# Substitutions in a nanobody against an Imm33-like domain-containing protein

Target, an Imm33-like domain-containing protein: MQEFIEEQKLLCEEFDSAYIKVNADDEVAIAVQTLDREPIVGIRKKVEAGSKVAWYIYGGELDEGEENLFEIVTITQLLEIFPDVMPYLALEEGFRFMIDQDDYEDVWKADS

Starting nanobody: QVQLVESGGGLVQAGGSLRLSCTASGRTDSIDLVAWFRQAPGKERDRVSAIAWGGRYIWYHDSVKGRFTISRDNAKNTVYLQMNSLKPEDTAVYYCAASGIDLDRPFAPAYYWGQGTQVTVSS

Predicted starting complex, target first:
Amino acid sequence: MQEFIEEQKLLCEEFDSAYIKVNADDEVAIAVQTLDREPIVGIRKKVEAGSKVAWYIYGGELDEGEENLFEIVTITQLLEIFPDVMPYLALEEGFRFMIDQDDYEDVWKADS
Amino acid sequence: QVQLVESGGGLVQAGGSLRLSCTASGRTDSIDLVAWFRQAPGKERDRVSAIAWGGRYIWYHDSVKGRFTISRDNAKNTVYLQMNSLKPEDTAVYYCAASGIDLDRPFAPAYYWGQGTQVTVSS
Repeated sequence: MQEFIEEQKLLCEEFDSAYIKVNADDEVAIAVQTLDREPIVGIRKKVEAGSKVAWYIYGGELDEGEENLFEIVTITQLLEIFPDVMPYLALEEGFRFMIDQDDYEDVWKADS
Repeated sequence: QVQLVESGGGLVQAGGSLRLSCTASGRTDSIDLVAWFRQAPGKERDRVSAIAWGGRYIWYHDSVKGRFTISRDNAKNTVYLQMNSLKPEDTAVYYCAASGIDLDRPFAPAYYWGQGTQVTVSS
């Protein structure tokens, strides 16, 4: 957790995002079965009342026959599963990212 | 509830060019990524190129790098595949596919295919 804070702040500054502190017990929805696909996509949505999930993370193209792909994990669990996304998680709602294993990075804020 | 319509396929001689279009309608706010795939008879479907719907990510298969260019026009909800220096081995049905997450139905994939457009490259 501490090892990502500086990178998270730098990314937020680079992309003109407010810095949203990432806590160990925050939750994300992640499609673990898809993480070997490229690109890895992250989407920060507005947190609805009664929900703790701010980020949705998956890889590549999703298929119509793939149901129940997403599971909810804490940030602590995410560090064991796929730490590559940690630098992006302090980006504010409306942001999306796409990354791959060749250090490709694309970050933008959705217009709507 | 996204519909994808491909156009621009046809018959062309080797060395020629074609431009494919994939126009999306309906709930396009669920799309994150658009890809072109192609399938020749008796072969598996291959991923040709991909582009982020809202970002800048672009990917090409090695067999088409330098010859094909993917682009988009957000005002028209359309993704293009410009295919130059075409070879007989590019002959296939080309499909566009859109992928993302339906955030109105959390944890549900949004996944859509067009009907395909035939590209035939004669020698």

Every structure and binding outcome described here came from computation, with no experimental measurement behind it.

## Step 1: G55M

G55M, in the binder's CDR2, was predicted to impair binding. The glycine had grazed target D106 and W108, whereas methionine found no steady partner. Binder G54 and Y57 lost backbone hydrogen bonds to target W108 and D106, respectively, suggesting that a side chain here disturbed the loop.

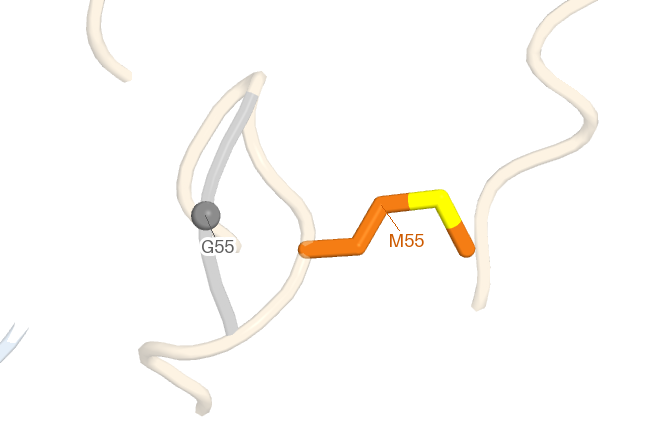
G55M, with the old binder laid onto the new pose, the old residue gray and the new orange, and no target residue (blue in other close-ups) near enough to draw. Here and below, any dashes link polar atoms that lie close in one sampled model; the discussion ignores those that don't recur across predictions.

## Step 2: G100F

In CDR3, G100F was predicted to impair binding severely. Glycine's faint contact with target Y58 and L62 gave way to a ring with no lasting contact, and binder G54 lost its hydrogen bond to target W108. The loop may have needed glycine's small size or flexibility.

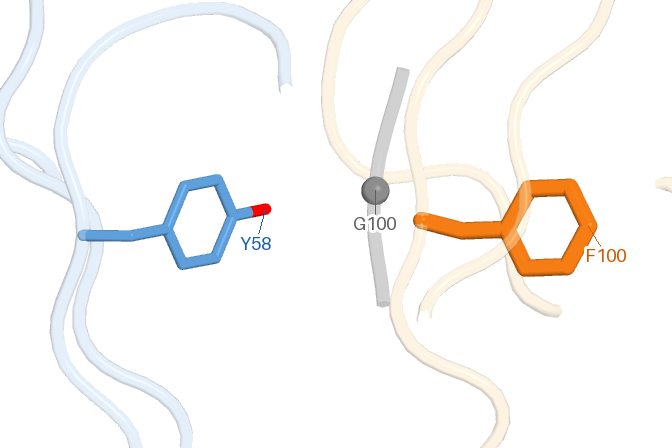
G100F beside target Y58.

## Step 3: A108S

A108S, also in CDR3, was predicted to impair binding greatly. The alanine had made no steady target contact, and the serine variant could not be placed reliably, so contacts offered no explanation. The starting nanobody remained the baseline.

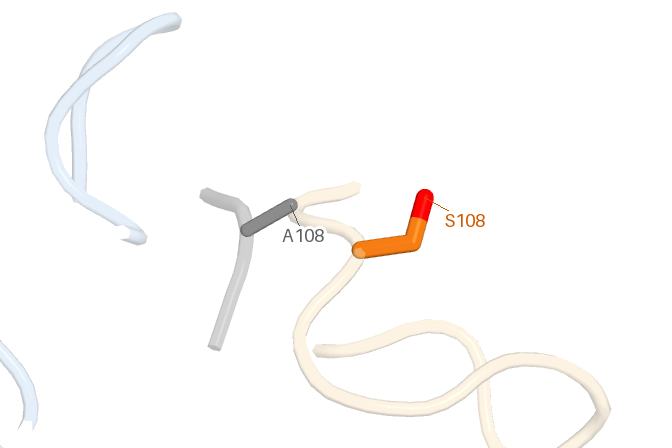
A108S, with no target residue close enough to draw.

## Step 4: S30D + I101M + A110S + Y111R

Together, S30D + I101M + A110S + Y111R were predicted to improve binding, and they were carried into a new baseline. In CDR3, M101 kept isoleucine's contacts with target Y58 and F70 and also reached I43 and Y56, a hydrophobic patch suited to its flexible side chain. Binder Y111 had rested against target L62, D63 and E64; arginine instead met the acidic E61 and D63, forming a salt bridge with the latter.

Binder position 30, in CDR1, still had no steady partner, while S110 now brushed the target's L62–E64 loop. The backbones of binder D102 and R105 gained hydrogen bonds to target K45, although binder D32 and G54 lost theirs to target Y58 and W108. This step alone could not apportion the credit.

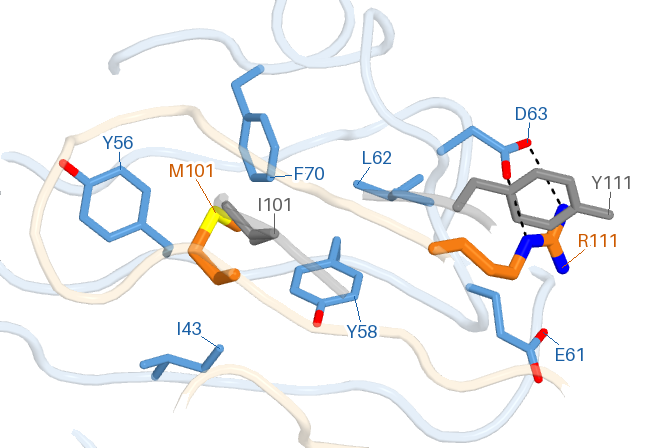
I101M and Y111R among target I43, Y56, Y58, E61, L62, D63 and F70.

## Step 5: L103V

Shortening a CDR3 side chain with L103V was predicted to improve binding, and valine joined the baseline. Both leucine and valine only skimmed target K45 and R96, so the contacts did not explain the gain.

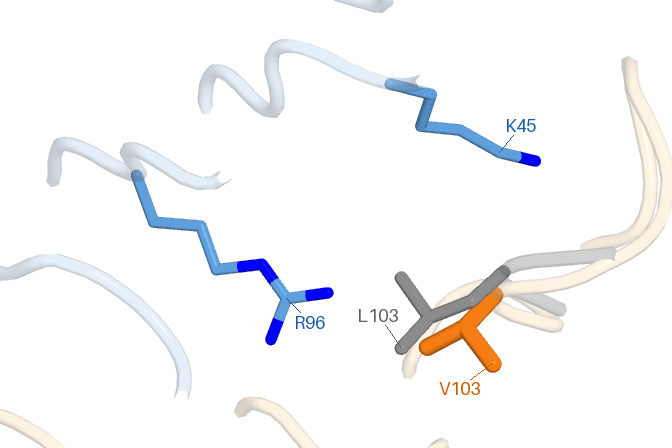
L103V near target K45 and R96.

## Step 6: D32Y

The CDR1 substitution D32Y was predicted to impair binding sharply. Aspartate had touched target I43 and formed a salt bridge with R96. Tyrosine lay against target V41, Y58 and M98 and hydrogen-bonded to Y58 and the G60 backbone. These gains apparently could not offset losing the charge pair and several CDR3 contacts, including that of binder M101 with target F70.

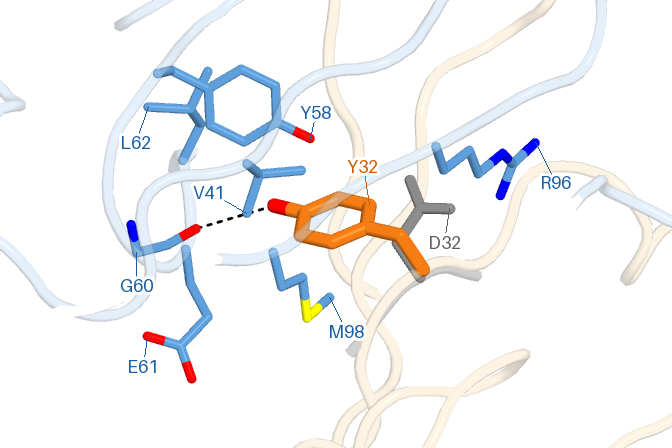
D32Y with target V41, Y58, G60, R96 and M98 among its neighbors.

## Step 7: G55K

G55K was predicted to impair binding heavily. Lysine pressed against target D106 and W108, which glycine had only grazed, but formed no salt bridge. Binder L33 and Y57 lost contact with target M98, and binder R56 lost its backbone hydrogen bond to target Y104. As with methionine, a side chain here seemed to unsettle its neighbors.

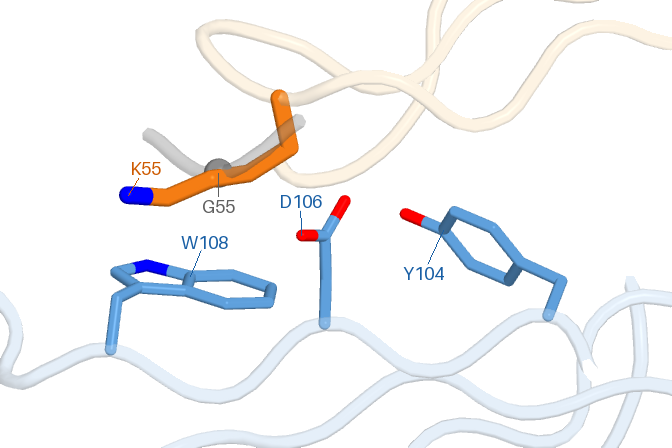
G55K beside target Y104, D106 and W108.

## Step 8: G54Y

At the adjacent CDR2 glycine, G54Y was predicted to impair binding. Tyrosine made fuller contact with target W108, and binder R56 gained a hydrogen bond to the backbone of target E105. However, binder Y57 no longer nestled against target D106, perhaps the cost of accommodating a rigid ring.

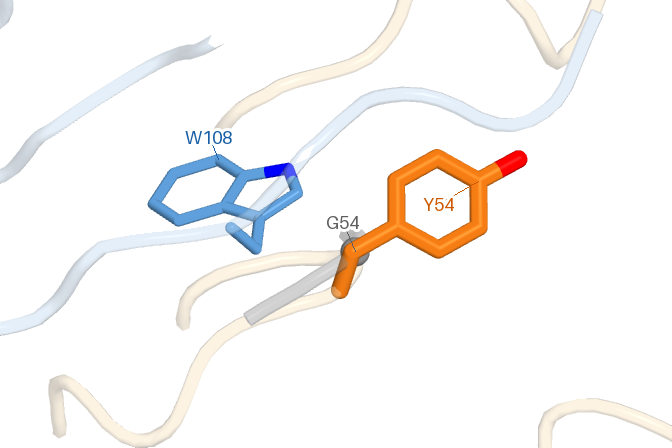
G54Y next to target W108.

## Step 9: M101I

The reversion M101I was predicted to impair binding greatly, isolating the value of methionine in this baseline. Isoleucine retained target I43, Y58 and F70 and added K45, but lost Y56. The backbone hydrogen bond from binder R105 to target K45 also disappeared. A longer, unbranched chain probably fitted this patch better.

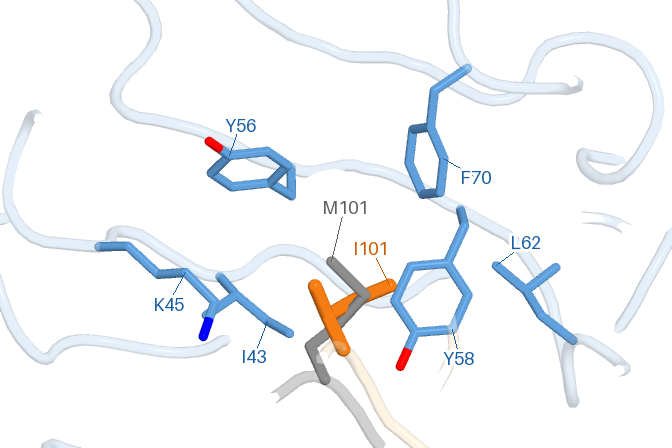
M101I among target I43, K45, Y56, Y58, L62 and F70.

## Step 10: D32E

D32E was predicted to improve binding and entered the baseline. Glutamate preserved the contact with target I43 and the salt bridge with R96, and now also lay against that arginine. Its extra methylene plausibly gave better reach while keeping the charge that tyrosine had removed. Binder Y57 did lose a backbone hydrogen bond to target Y104.

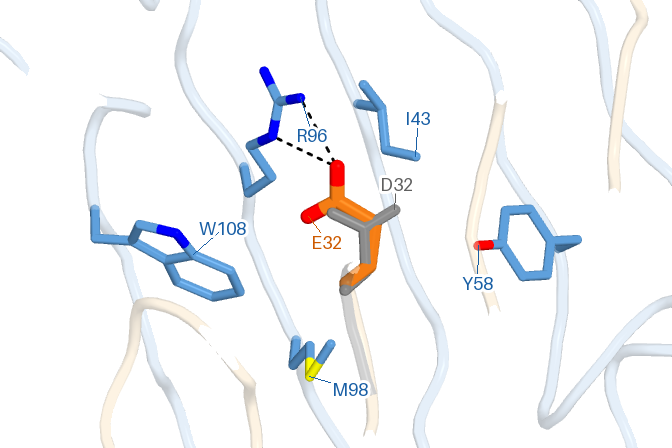
D32E with target I43, Y58, R96, M98 and W108.

## Step 11: G100S

G100S was predicted to impair binding. Serine lacked glycine's light touch on target Y58, while binder M101 and P109 lost target Y56 and F70, respectively, though binder Y57 regained its bond to target Y104. Taken with G100F, this suggested that CDR3 relied on glycine for its shape.

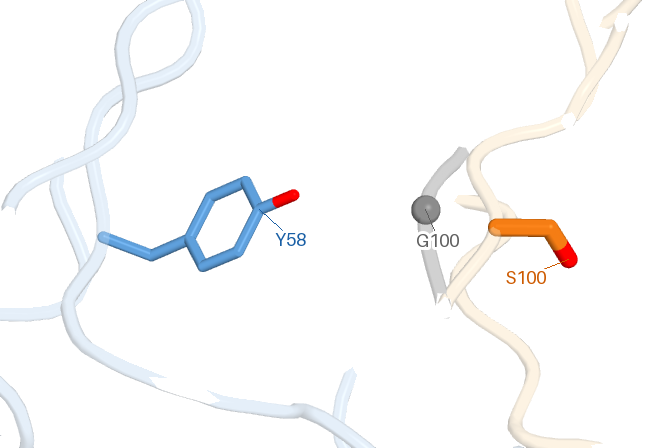
G100S beside target Y58.

## Step 12: A52S + M101I + R105N + R111K

The combination A52S + M101I + R105N + R111K was predicted to impair binding severely. In CDR2, S52 kept target M98, reached W108 and hydrogen-bonded to D106. In CDR3, I101 retained the hydrophobic contacts and K111 kept only the salt bridge to target D63, but positions 102 and 105 lost their backbone hydrogen bonds to target K45. M101I had been costly alone and may have contributed again.

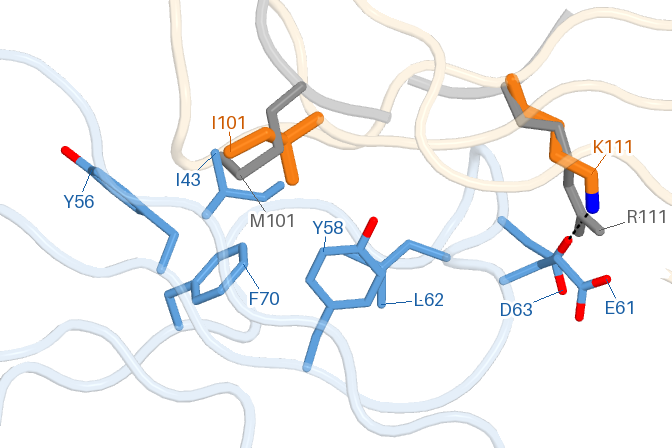
M101I and R111K among target I43, Y56, Y58, E61, L62, D63 and F70.

## Step 13: G54R + Y57F + F107Y + P109K

As a group, G54R + Y57F + F107Y + P109K were predicted to impair binding greatly. In CDR2, R54 scarcely met the target, and F57 exchanged target M98 and D106 for E38 and D100. In CDR3, Y107 lost target I72, while K109 traded proline's contacts with target L62, E67 and F70 for a salt bridge to E64. Reduced hydrophobic contact was a plausible cause, though no single substitution could be blamed.

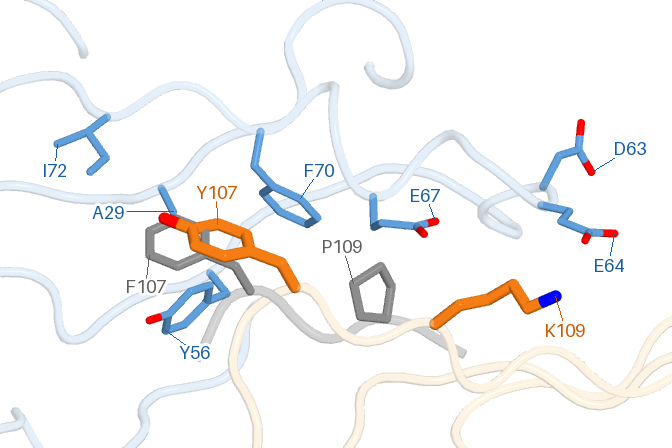
F107Y and P109K with target A29, Y56, D63, E64, E67, F70 and I72.

## Step 14: E32G + G55A + D102W + D104E

E32G + G55A + D102W + D104E was predicted to impair binding sharply. Binder G32 lost the salt bridge to target R96, W102 lost the backbone hydrogen bond to target K45, and E104 had no steady partner. Binder A55 settled against target D106 and W108, but M101 left the target's aromatic patch for R96 and M98. Any of these changes could have mattered.

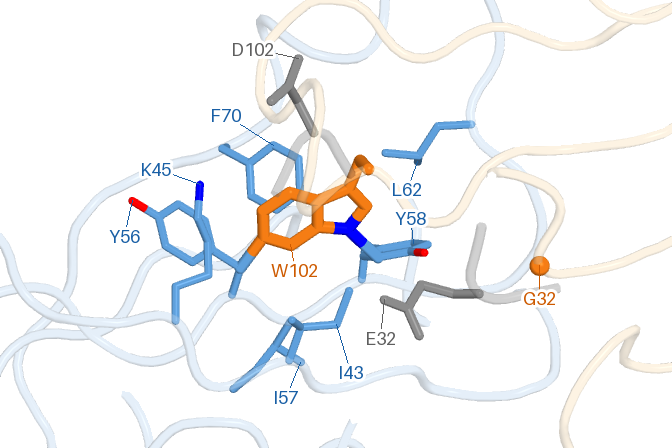
E32G and D102W with nearby target residues, including I43, K45, Y56, Y58 and F70.

## Step 15: A52S + M101V + R105G + S110A

Combining A52S + M101V + R105G + S110A was predicted to impair binding heavily. Binder S52 again hydrogen-bonded to target D106, G105 kept the backbone bond to target K45, and A110 remained peripheral. Binder V101, however, reached only target I43, and F107 lost target A29 and I72. Poorer hydrophobic packing by CDR3 may have explained the joint result.

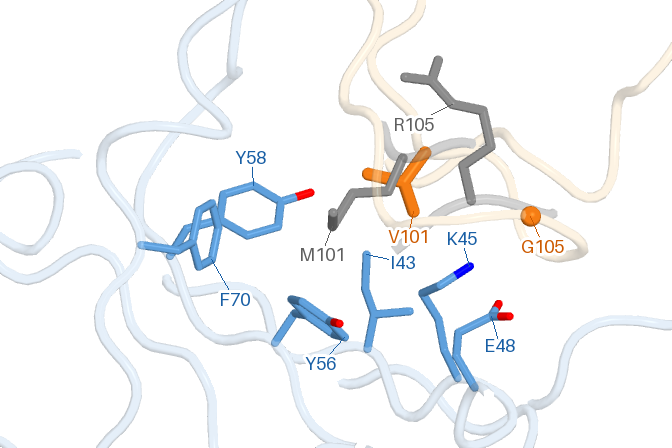
M101V and R105G among target I43, K45, E48, Y56, Y58 and F70.

## Step 16: G54R

On its own, G54R was predicted to leave binding about the same, and the baseline kept glycine. Arginine likewise only brushed target W108, while binder Y57 regained its backbone hydrogen bond to target Y104. This pointed to the other substitutions, or their combination with it, as the source of the loss in step 13.

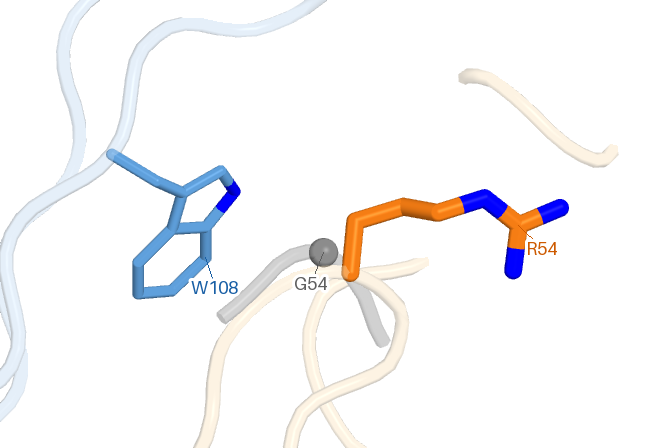
G54R next to target W108.

## Step 17: A52G

Removing a CDR2 methyl group with A52G was predicted to impair binding severely. Alanine had sat against target M98, which glycine hardly reached, and new contacts by binder E32, R56 and Y57 did not compensate. The methyl probably filled a small hydrophobic space, and glycine may also have loosened the backbone.

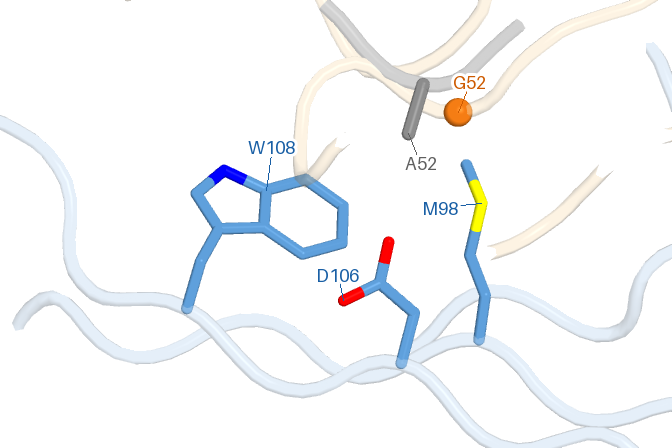
A52G near target M98, D106 and W108.

## Step 18: D104F + P106A + F107M + S110G

Within CDR3, D104F + P106A + F107M + S110G was predicted to impair binding greatly. Binder M107 kept none of phenylalanine's contacts with target A29, Y56, F70 and I72. Binder A106 lost target E48, binder F104 and G110 made only glancing contact, and R105 lost its bond to target K45. Losing both an aromatic anchor and proline's rigidity may have been responsible, but the effects were not separated.

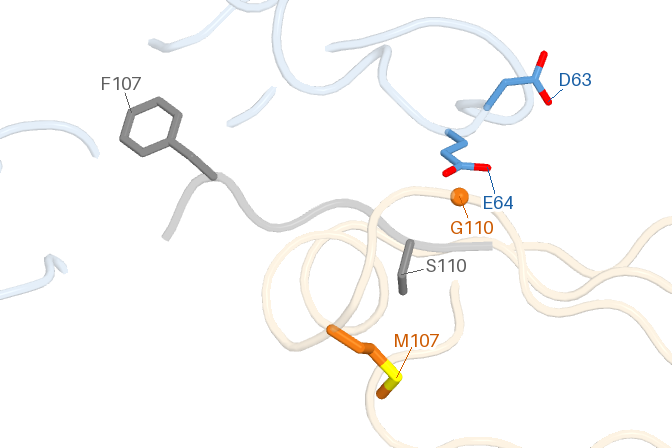
F107M and S110G near target D63 and E64, with the old binder laid onto the new pose.

## The resulting design and the target's preferences

The best design was the baseline reached in step 10, carrying S30D + D32E + I101M + L103V + A110S + Y111R. These substitutions were predicted to improve binding greatly over the start, with a confidently modelled interface.

Final nanobody: QVQLVESGGGLVQAGGSLRLSCTASGRTDDIELVAWFRQAPGKERDRVSAIAWGGRYIWYHDSVKGRFTISRDNAKNTVYLQMNSLKPEDTAVYYCAASGMDVDRPFAPSRYWGQGTQVTVSS

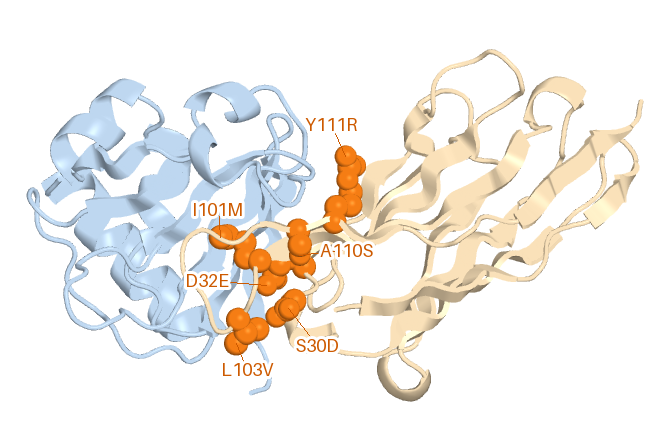
The whole final complex, with the target pale blue, the binder pale orange and side chains that differ from the start as orange spheres.

The predictions favored hydrophobic CDR3 anchors: a long, unbranched methionine at binder position 101 against target I43, Y56, Y58 and F70, supported by binder F107 and P109, which were changed only in groups. Around them, they favored complementary charges, with glutamate at binder position 32 facing target R96, and binder R111 and the unvaried framework residue R47 pairing with target D63 and E61. Binder L33, A52 and Y57 covered target M98, while backbone hydrogen bonds tied CDR2 to target D106 and CDR3 to target K45. Valine was preferred to leucine at binder position 103, for no evident reason.

The predictions argued against replacing binder G55 or G100, removing the methyl at 52 or the charge at 32, and placing a β-branched residue at 101, tyrosine at 54 or serine at 108. Extra bulk generally did not pay when its new contacts displaced those of neighboring residues.